The target is an EthD domain-containing protein from Hypocreales.

Target sequence: MAQVLIVYPSGPSFDLDYYLKKHMPLVSETWTSHGLLSWDVLTFQADAPYQVQATLYWESLEAFEKAAGQEGTAKIFADIPNYTTAQAVILKGKVVGKKSD

Starting minibinder sequence: QSEVERLLKEIKRLKEELEKKDIKKYKKLYEITVNFIDVIFGSEEDKVKFLKSLIKVLEKILQ

Computed backbone of the complex, before any changes:
Amino acid sequence: MAQVLIVYPSGPSFDLDYYLKKHMPLVSETWTSHGLLSWDVLTFQADAPYQVQATLYWESLEAFEKAAGQEGTAKIFADIPNYTTAQAVILKGKVVGKKSD
Amino acid sequence: QSEVERLLKEIKRLKEELEKKDIKKYKKLYEITVNFIDVIFGSEEDKVKFLKSLIKVLEKILQ
């Protein structure tokens, strides 16, 4: 199980409605057949250094890296200017601890 | 010098051509791509495939 975090710094404009209604559905359409399990999107308190985070839940980091190599990935990147000019930070994480009841 | 560097330069050229046509929303795409390419892709082959695909997307927009 892995998580890929896409975290957008505060400052630049960010069209959250477009992100949720257009960009993230494009992500699902492109990558769900390649090991993307689910996603969520966070906003933060007003004075935070980051304004938006998407968390992509993957079967593994290997699945993400393979999915990123698919032809449709370029459309995901080309869509970014439709919602922001912010330079996201991308973090590839392995889950090394979890509490589930 | 490398194929990845060549393709990145082509993306920079294409975003500049789009700016000449008053299409400015892609002005940061080169910087975004440079910053992500090594984080996202684990092989030079995958980087090349992605960059060629992105060039095709930009070429369609330019036309």
């Amino acid at each position: 199980m892995a998580q890929v975090l896409i975290v957008y710094p505060s400052g630049p404009s960010f069209d959250l409605d477009y992100y949720l209604k257009k960009h993230m559905p494009l992500v699902s359409e492109t990558w769900t057949s390649h090991g993307l399990l689910s996603w969520d999107v966070l906003t933060f308190q007003a004075d935070a250094p980051y304004q938006v985070q998407a968390t992509l839940y993957w079967e593994s980091l290997e699945a993400f890296e393979k999915a990123a190599g698919q032809e449709g990935t370029a459309k995901i990147f080309a869509d970014i200017p439709n919602y922001t000019t912010a330079q996201a930070v991308i973090l590839k994480g392995k889950v090394v601890g979890k509490k589930s009841d | 010098q490398s194929e990845v560097e060549r393709l990145l330069k082509e993306i920079k050229r294409l975003k500049e051509e789009l700016e000449k046509k008053d299409i400015k929303k892609y002005k940061k795409l080169y910087e975004i791509t440079v910053n992500f390419i090594d984080v996202i892709f684990g092989s030079e082959e995958d980087k090349v495939k992605f960059l060629k695909s992105l060039i095709k997307v930009l070429e369609k927009i330019l036309q």

All structures and binding effects described here come from computation rather than measurement.

## Candidate 1: Phe50 to Trp

Swapping Phe50 to Trp in the binder's third helix is expected to weaken the complex greatly relative to the starting design, our initial reference. Phe50 rests against the target's Thr73, Ala74 and Phe77, whereas the Trp variant cannot be placed reliably on the target. The larger ring system may not fit this patch.

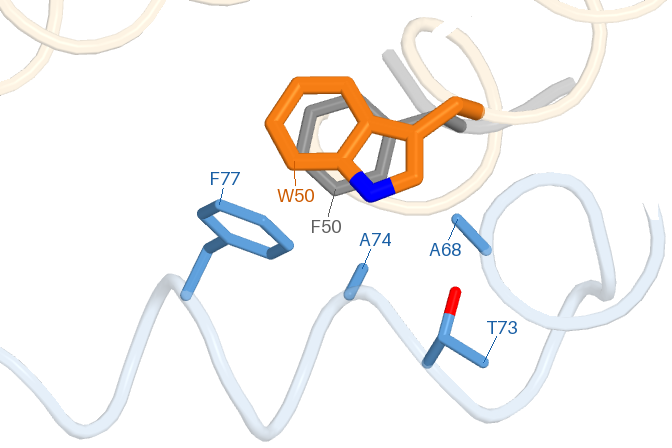
Phe50 to Trp near target Thr73, Ala74 and Phe77, with the old side chain gray, the new one orange and target residues blue. Each close-up shows one of several predicted models, with close polar atoms joined by dashes; the discussion ignores those that don't recur across predictions.

## Candidate 2: Leu29 to Lys

For Leu29 to Lys, in the binder's second helix, predicted affinity falls far below the reference. Leu29 only grazes target Phe77, yet with Lys no dependable binding arrangement emerges. A charge may be poorly tolerated beside that ring, or the leucine may support the binder's own fold.

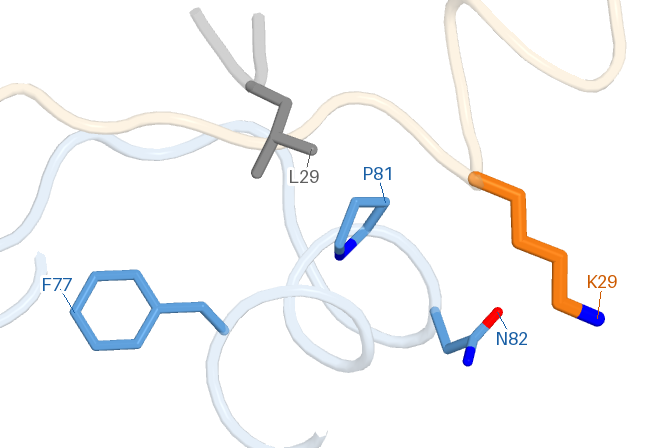
Leu29 to Lys, superimposed on the reference pose, near target Phe77, Pro81 and Asn82.

## Candidate 3: Asn35 to Gln

With Asn35 to Gln in the second helix, the complex is likely much looser than the reference. Asn35 lies against target Gln87 and hydrogen-bonds to it. The longer Gln bonds to the backbone of target Ala88 instead, while binder Ile32 loses target Ile80 and binder Val57 meets target Ala74. The reach of the amide appears to matter as well as its chemistry.

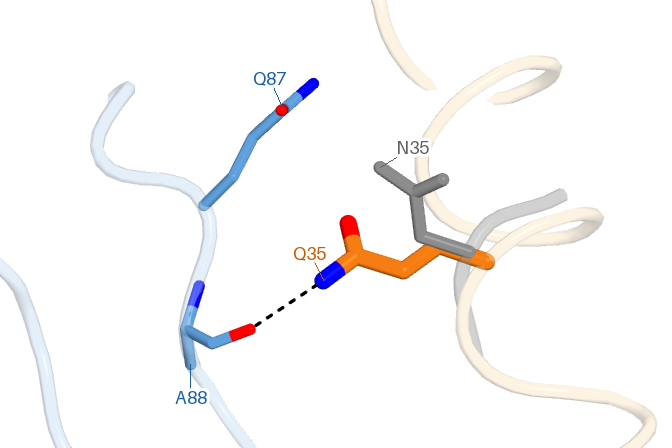
Asn35 to Gln beside target Gln87 and Ala88.

## Candidate 4: Phe50 to Ile

Introduced into the reference, Phe50 to Ile produces a predicted loss in binding. Ile keeps contact with target Phe77 but trades Thr73 and Ala74 for Gly69. Binder Asn35 also shifts its hydrogen bond from target Gln87 to the Ala88 backbone. A branched hydrophobic side chain seems unable to cover this surface as the flat ring does.

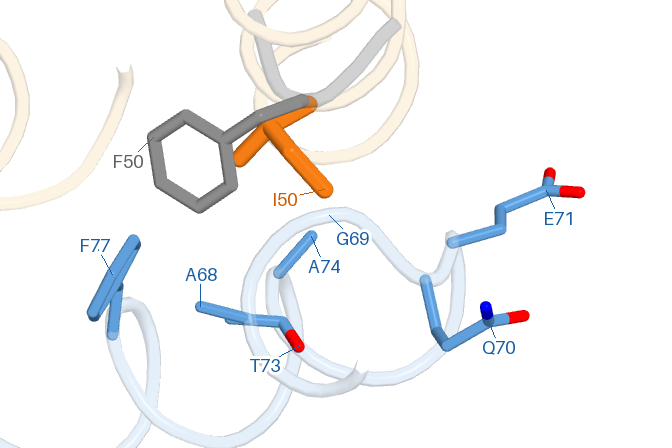
Phe50 to Ile near target Gly69, Thr73, Ala74 and Phe77.

## Candidate 5: Lys28 to Arg and Phe41 to Ile

Together, Lys28 to Arg in the second helix and Phe41 to Ile in the following loop are expected to weaken the complex. Lys28 leans on target Thr85, whereas Arg hydrogen-bonds to that residue's backbone and to target Gln87. Ile41 retains the ring's contact with target Ala68 and adds Gly69. Binder Ile32 and Ser53 also gain target Phe77 and Glu71, respectively. A richer set of contacts therefore need not mean a better design.

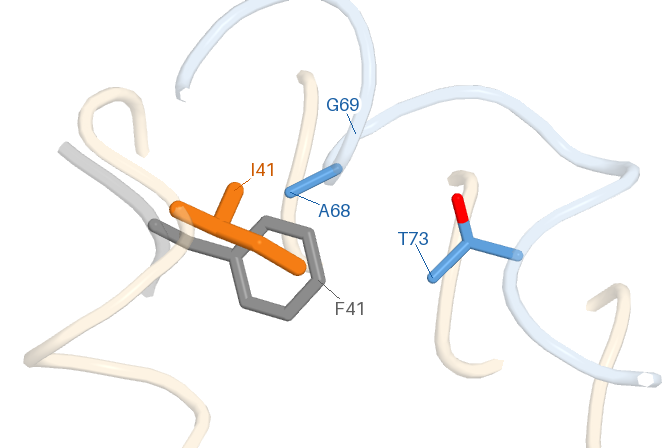
Phe41 to Ile near target Ala68, Gly69 and Thr73.

## Candidate 6: Lys28 to Leu and Ser53 to Ile

Pairing Lys28 to Leu with Ser53 to Ile brings a steep decline in predicted affinity. In the reference, Lys28 meets target Thr85, and Ser53, in the third helix, skims target Glu71 and Ala74. The candidate has no trustworthy bound structure. Hydrophobic groups may suit these partly polar surroundings poorly, but neither swap can be blamed individually.

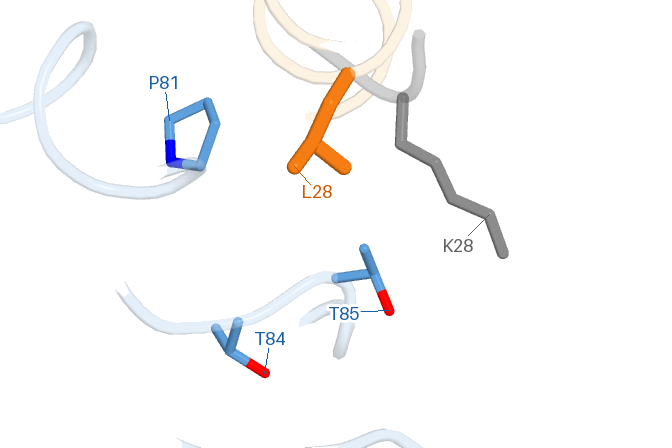
Lys28 to Leu near target Pro81, Thr84 and Thr85.

## Candidate 7: Phe36 to Arg and Asp46 to Ser

The binder bearing Phe36 to Arg and Asp46 to Ser likely forms a far looser complex. From the second helix, Phe36 nestles against target Phe77, Ala88 and Ile90, and Arg loses Ala88 from that set. Position 46, in the third helix, makes no persistent target contact as Asp or Ser. A charge amid hydrophobic residues is a plausible cause, although Ser46 may contribute.

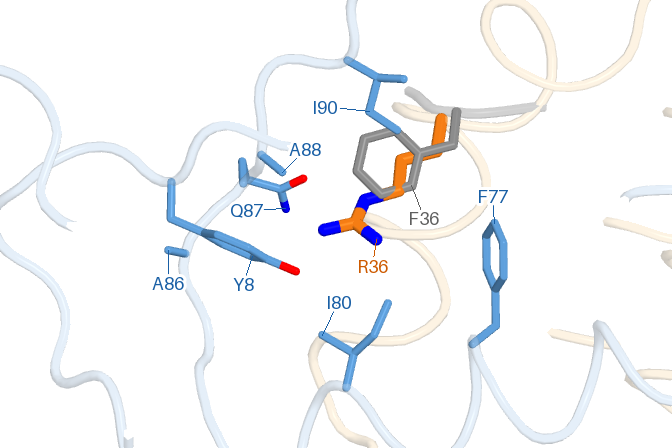
Phe36 to Arg among target Phe77, Ile80, Ala88 and Ile90.

## Candidate 8: Phe41 to Ile

On its own, Phe41 to Ile produces a large predicted loss in binding. Either side chain touches target Ala68, but the surroundings change. Binder Asn35 loses its hydrogen bond to target Gln87, and binder Val39 and Ile40 part from target Ile90 and Phe77, respectively. Binder Ile32 and Ser53 gain the same contacts as in candidate 5. That candidate's milder decline suggests that Arg28 partly offsets this swap.

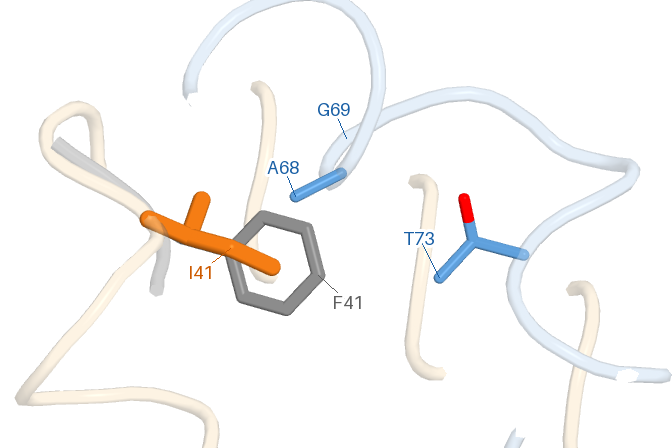
Phe41 to Ile beside target Ala68, Gly69 and Thr73.

## Candidate 9: Lys28 to Gln and Phe50 to Asn

Combining Lys28 to Gln with Phe50 to Asn is expected to weaken the complex severely. The original side chains meet target Thr85 and the patch around Ala74, respectively, and the candidate finds no reliable placement. A small polar amide probably cannot replace the aromatic ring, though its effect is not separated from that of Gln28.

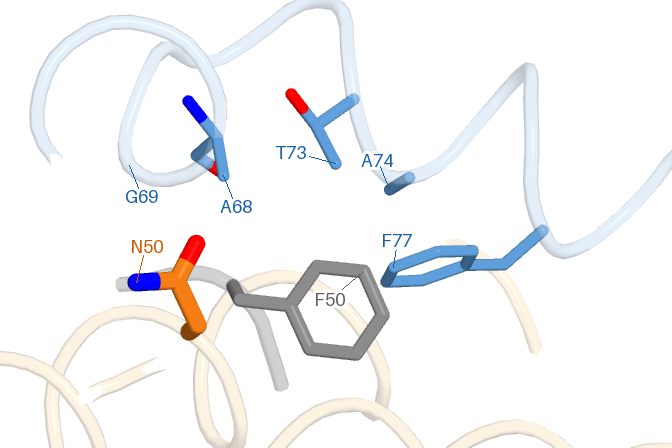
Phe50 to Asn near target Thr73, Ala74 and Phe77.

## Candidate 10: Val57 to Glu

For Val57 to Glu, in the third helix, predicted affinity improves over the reference. Val only brushes target Ala74, Lys75 and Ala78, while the longer Glu settles against Ala74 and Lys75. Its negative charge may also complement that lysine, although no salt bridge is modelled. This candidate becomes the reference, and Glu57 is carried forward.

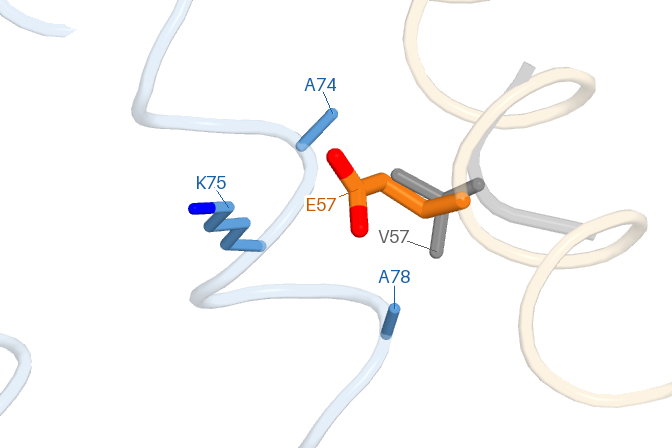
Val57 to Glu beside target Ala74, Lys75 and Ala78.

## Candidate 11: Lys28 to Ser and Ile40 to Met

With Lys28 to Ser and Ile40 to Met, the complex is likely much looser than the new reference. Ser replaces the lysine's packing against target Thr85 with a hydrogen bond to its backbone. At the end of the second helix, Met40 touches target Phe64 and Ile90, just as Ile does. Losing the long lysine side chain may be costly, but the pair does not isolate that effect.

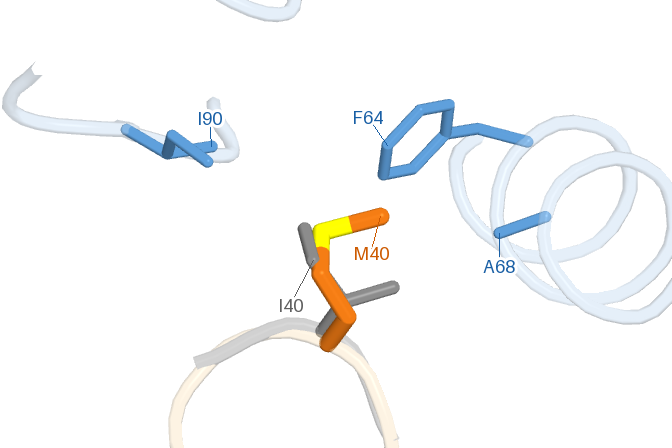
Ile40 to Met near target Phe64, Ala68 and Ile90.

## Candidate 12: Lys28 to Ser and Phe41 to Ile

Introduced together, Lys28 to Ser and Phe41 to Ile produce a large computed loss in binding. Ser28 again bonds to the target's Thr85 backbone and also touches Gln87, while Ile41 keeps target Ala68. Contacts appear elsewhere with target Gly69, Thr73 and Lys92, but binder Phe36 and Val39 both leave target Ile90, and binder Asn35 no longer lies against target Gln87. The new contacts seem a poor exchange for the old.

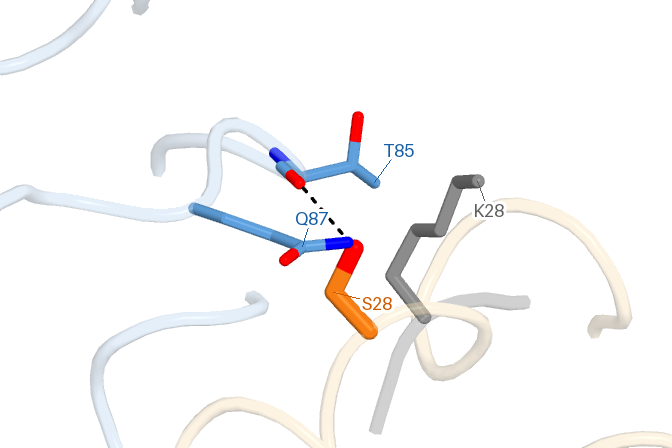
Lys28 to Ser beside target Thr85 and Gln87.

## Candidate 13: Ile40 to Met and Lys49 to Arg

Ile40 to Met, joined by Lys49 to Arg in the third helix, is expected to strengthen the complex. Met preserves the contacts with target Phe64 and Ile90. Lys49 has no lasting target contact, and Arg just reaches target Gly69. These small differences do not explain the gain, and neither swap earns sole credit. Met40 is at least compatible with improvement, which casts more suspicion on Ser28 in candidate 11. Both swaps join Glu57 in the reference.

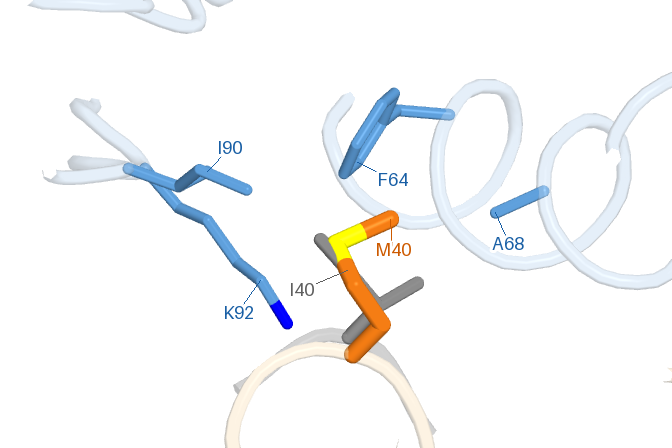
Ile40 to Met among target Phe64, Ala68, Ile90 and Lys92.

## Candidate 14: Ile32 to Thr

For Ile32 to Thr, in the second helix, predicted affinity drops sharply from the updated reference. Ile32 spans target Phe77 and Gln87. Thr keeps Phe77 and hydrogen-bonds to Gln87 through both backbone and side chain. Binder Glu31 and Phe36 gain contacts, but binder Lys25 and Asn35 lose their packing against target Asn82 and Gln87, respectively. The added hydrogen bonds apparently cannot replace the larger nonpolar side chain.

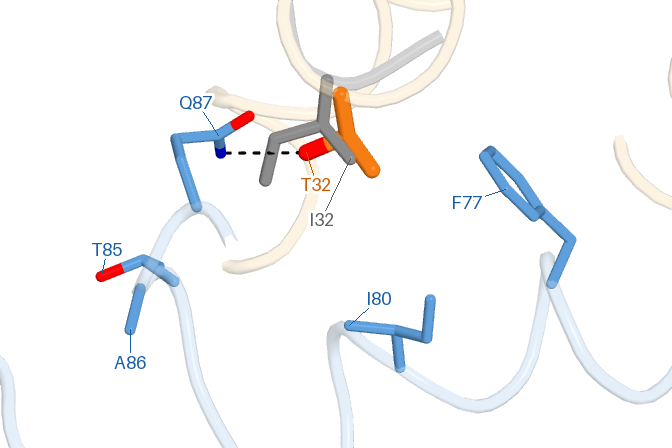
Ile32 to Thr near target Phe77, Ile80 and Gln87.

## Candidate 15: Lys24 to Gln

The binder bearing Lys24 to Gln, in the second helix, likely forms a looser complex than the reference. Both side chains make only glancing contact with target Thr85, so the contacts do not account for the decline.

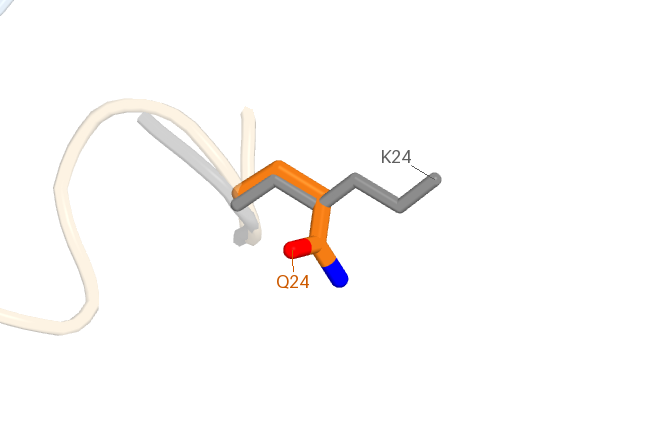
Lys24 to Gln, with no target residue near enough to be drawn.

## Candidate 16: Asp46 to Gly

Placed in the reference, Asp46 to Gly produces a large predicted loss in binding. Neither residue holds a stable contact with the target. Elsewhere, binder Phe36 gains target Ala88, and target Phe77 meets binder Met40 while losing binder Leu54. The effect is probably indirect: Asp may stabilize the early part of the third helix, a role that Gly, and perhaps Ser in candidate 7, fills less well.

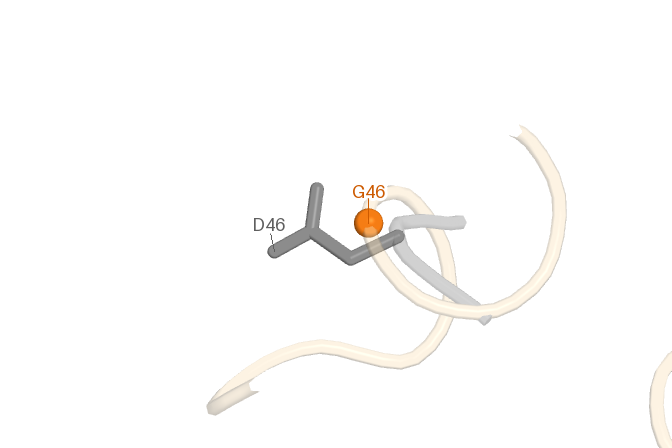
Asp46 to Gly, with no target residue within drawing range.

## Candidate 17: Ile32 to His

Swapping Ile32 to His is expected to weaken the complex. His stays against target Gln87 but leaves Phe77 for Thr85, hydrogen-bonding to its backbone. Binder Lys28 loses target Thr85, and the backbone hydrogen bond from binder Val39 to target Lys92 disappears. As with Thr, a more polar residue seems to gain local bonding at its neighbours' expense.

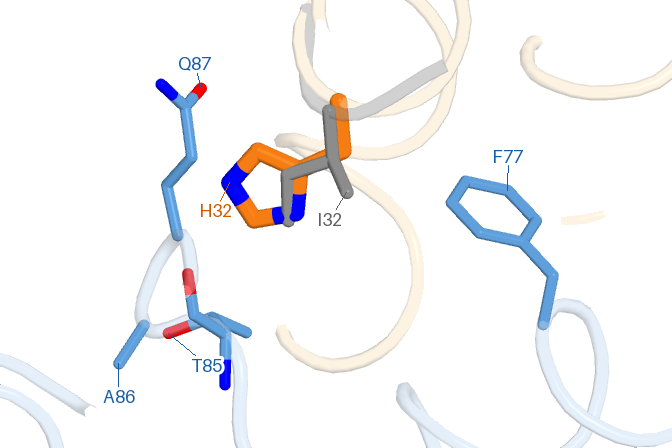
Ile32 to His near target Phe77, Thr85 and Gln87.

## Candidate 18: Glu57 to Asp

For Glu57 to Asp, predicted affinity falls far below the reference. Glu lies along target Ala74 and Lys75, whereas Asp gives up that packing and hydrogen-bonds to the Lys75 backbone. Binder Arg49 also gains a bond to the backbone of target Gly69. Since the charge is unchanged, the advantage of Glu over both Asp and Val probably depends on its length.

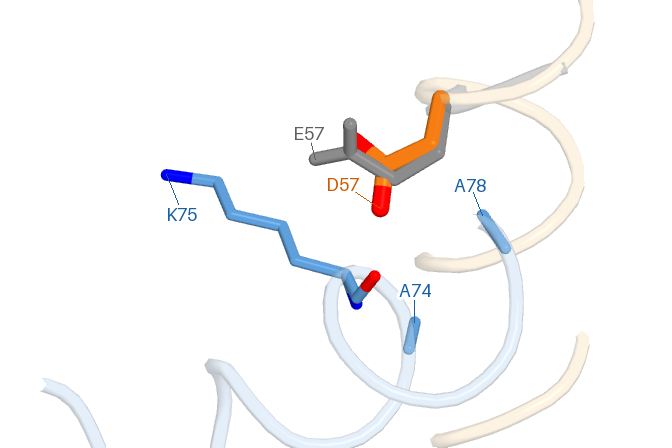
Glu57 to Asp beside target Ala74, Lys75 and Ala78.

## What the target wants from a binder

The best design is candidate 13, which carries Ile40 to Met, Lys49 to Arg and Val57 to Glu. It is predicted to bind far better than the starting design, and its interface is modelled with confidence.

Final sequence: QSEVERLLKEIKRLKEELEKKDIKKYKKLYEITVNFIDVMFGSEEDKVRFLKSLIKELEKILQ

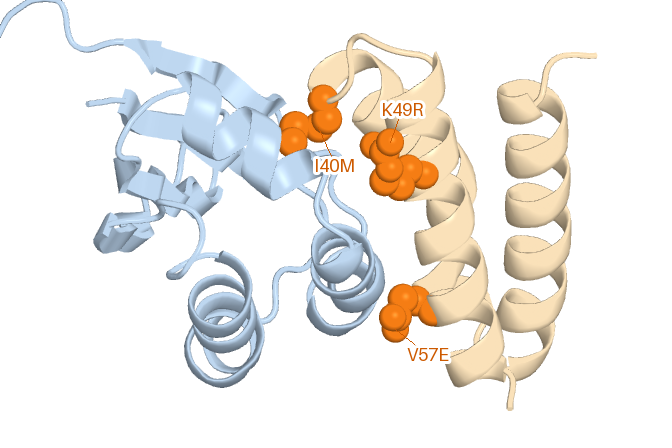
The whole final complex, with the target pale blue, the binder pale orange and the changed side chains Met40, Arg49 and Glu57 as orange spheres.

The predictions favor a largely hydrophobic centre, with binder Ile32, Thr33, Phe36, Phe50 and Leu54 gathered around target Phe77. Beside it, binder Phe36, Val39 and Met40 cover target Ile90, Met40 reaches target Phe64, and binder Phe41 rests on target Ala68. Phe is preferred to Trp or Ile at binder position 50 and to Ile at 41, while Ile is preferred to Thr or His at 32.

Around this centre, they favor polar side chains of suitable length: Asn35 bonding to target Gln87, Glu57 lying along target Ala74 and Lys75, and probably a long basic residue at 28 against target Thr85. Binder Lys25 and Tyr26 cover target Pro81, with hydrogen bonds from Lys25 to target Asn82 and from the Val39 backbone to target Lys92. Met40 and Arg49 are supported only as a pair.

The predictions argue against placing charge near target Phe77, trading packing for extra hydrogen bonds, and assuming that binder residues with little target contact, such as Lys24, Leu29 and Asp46, are free to change.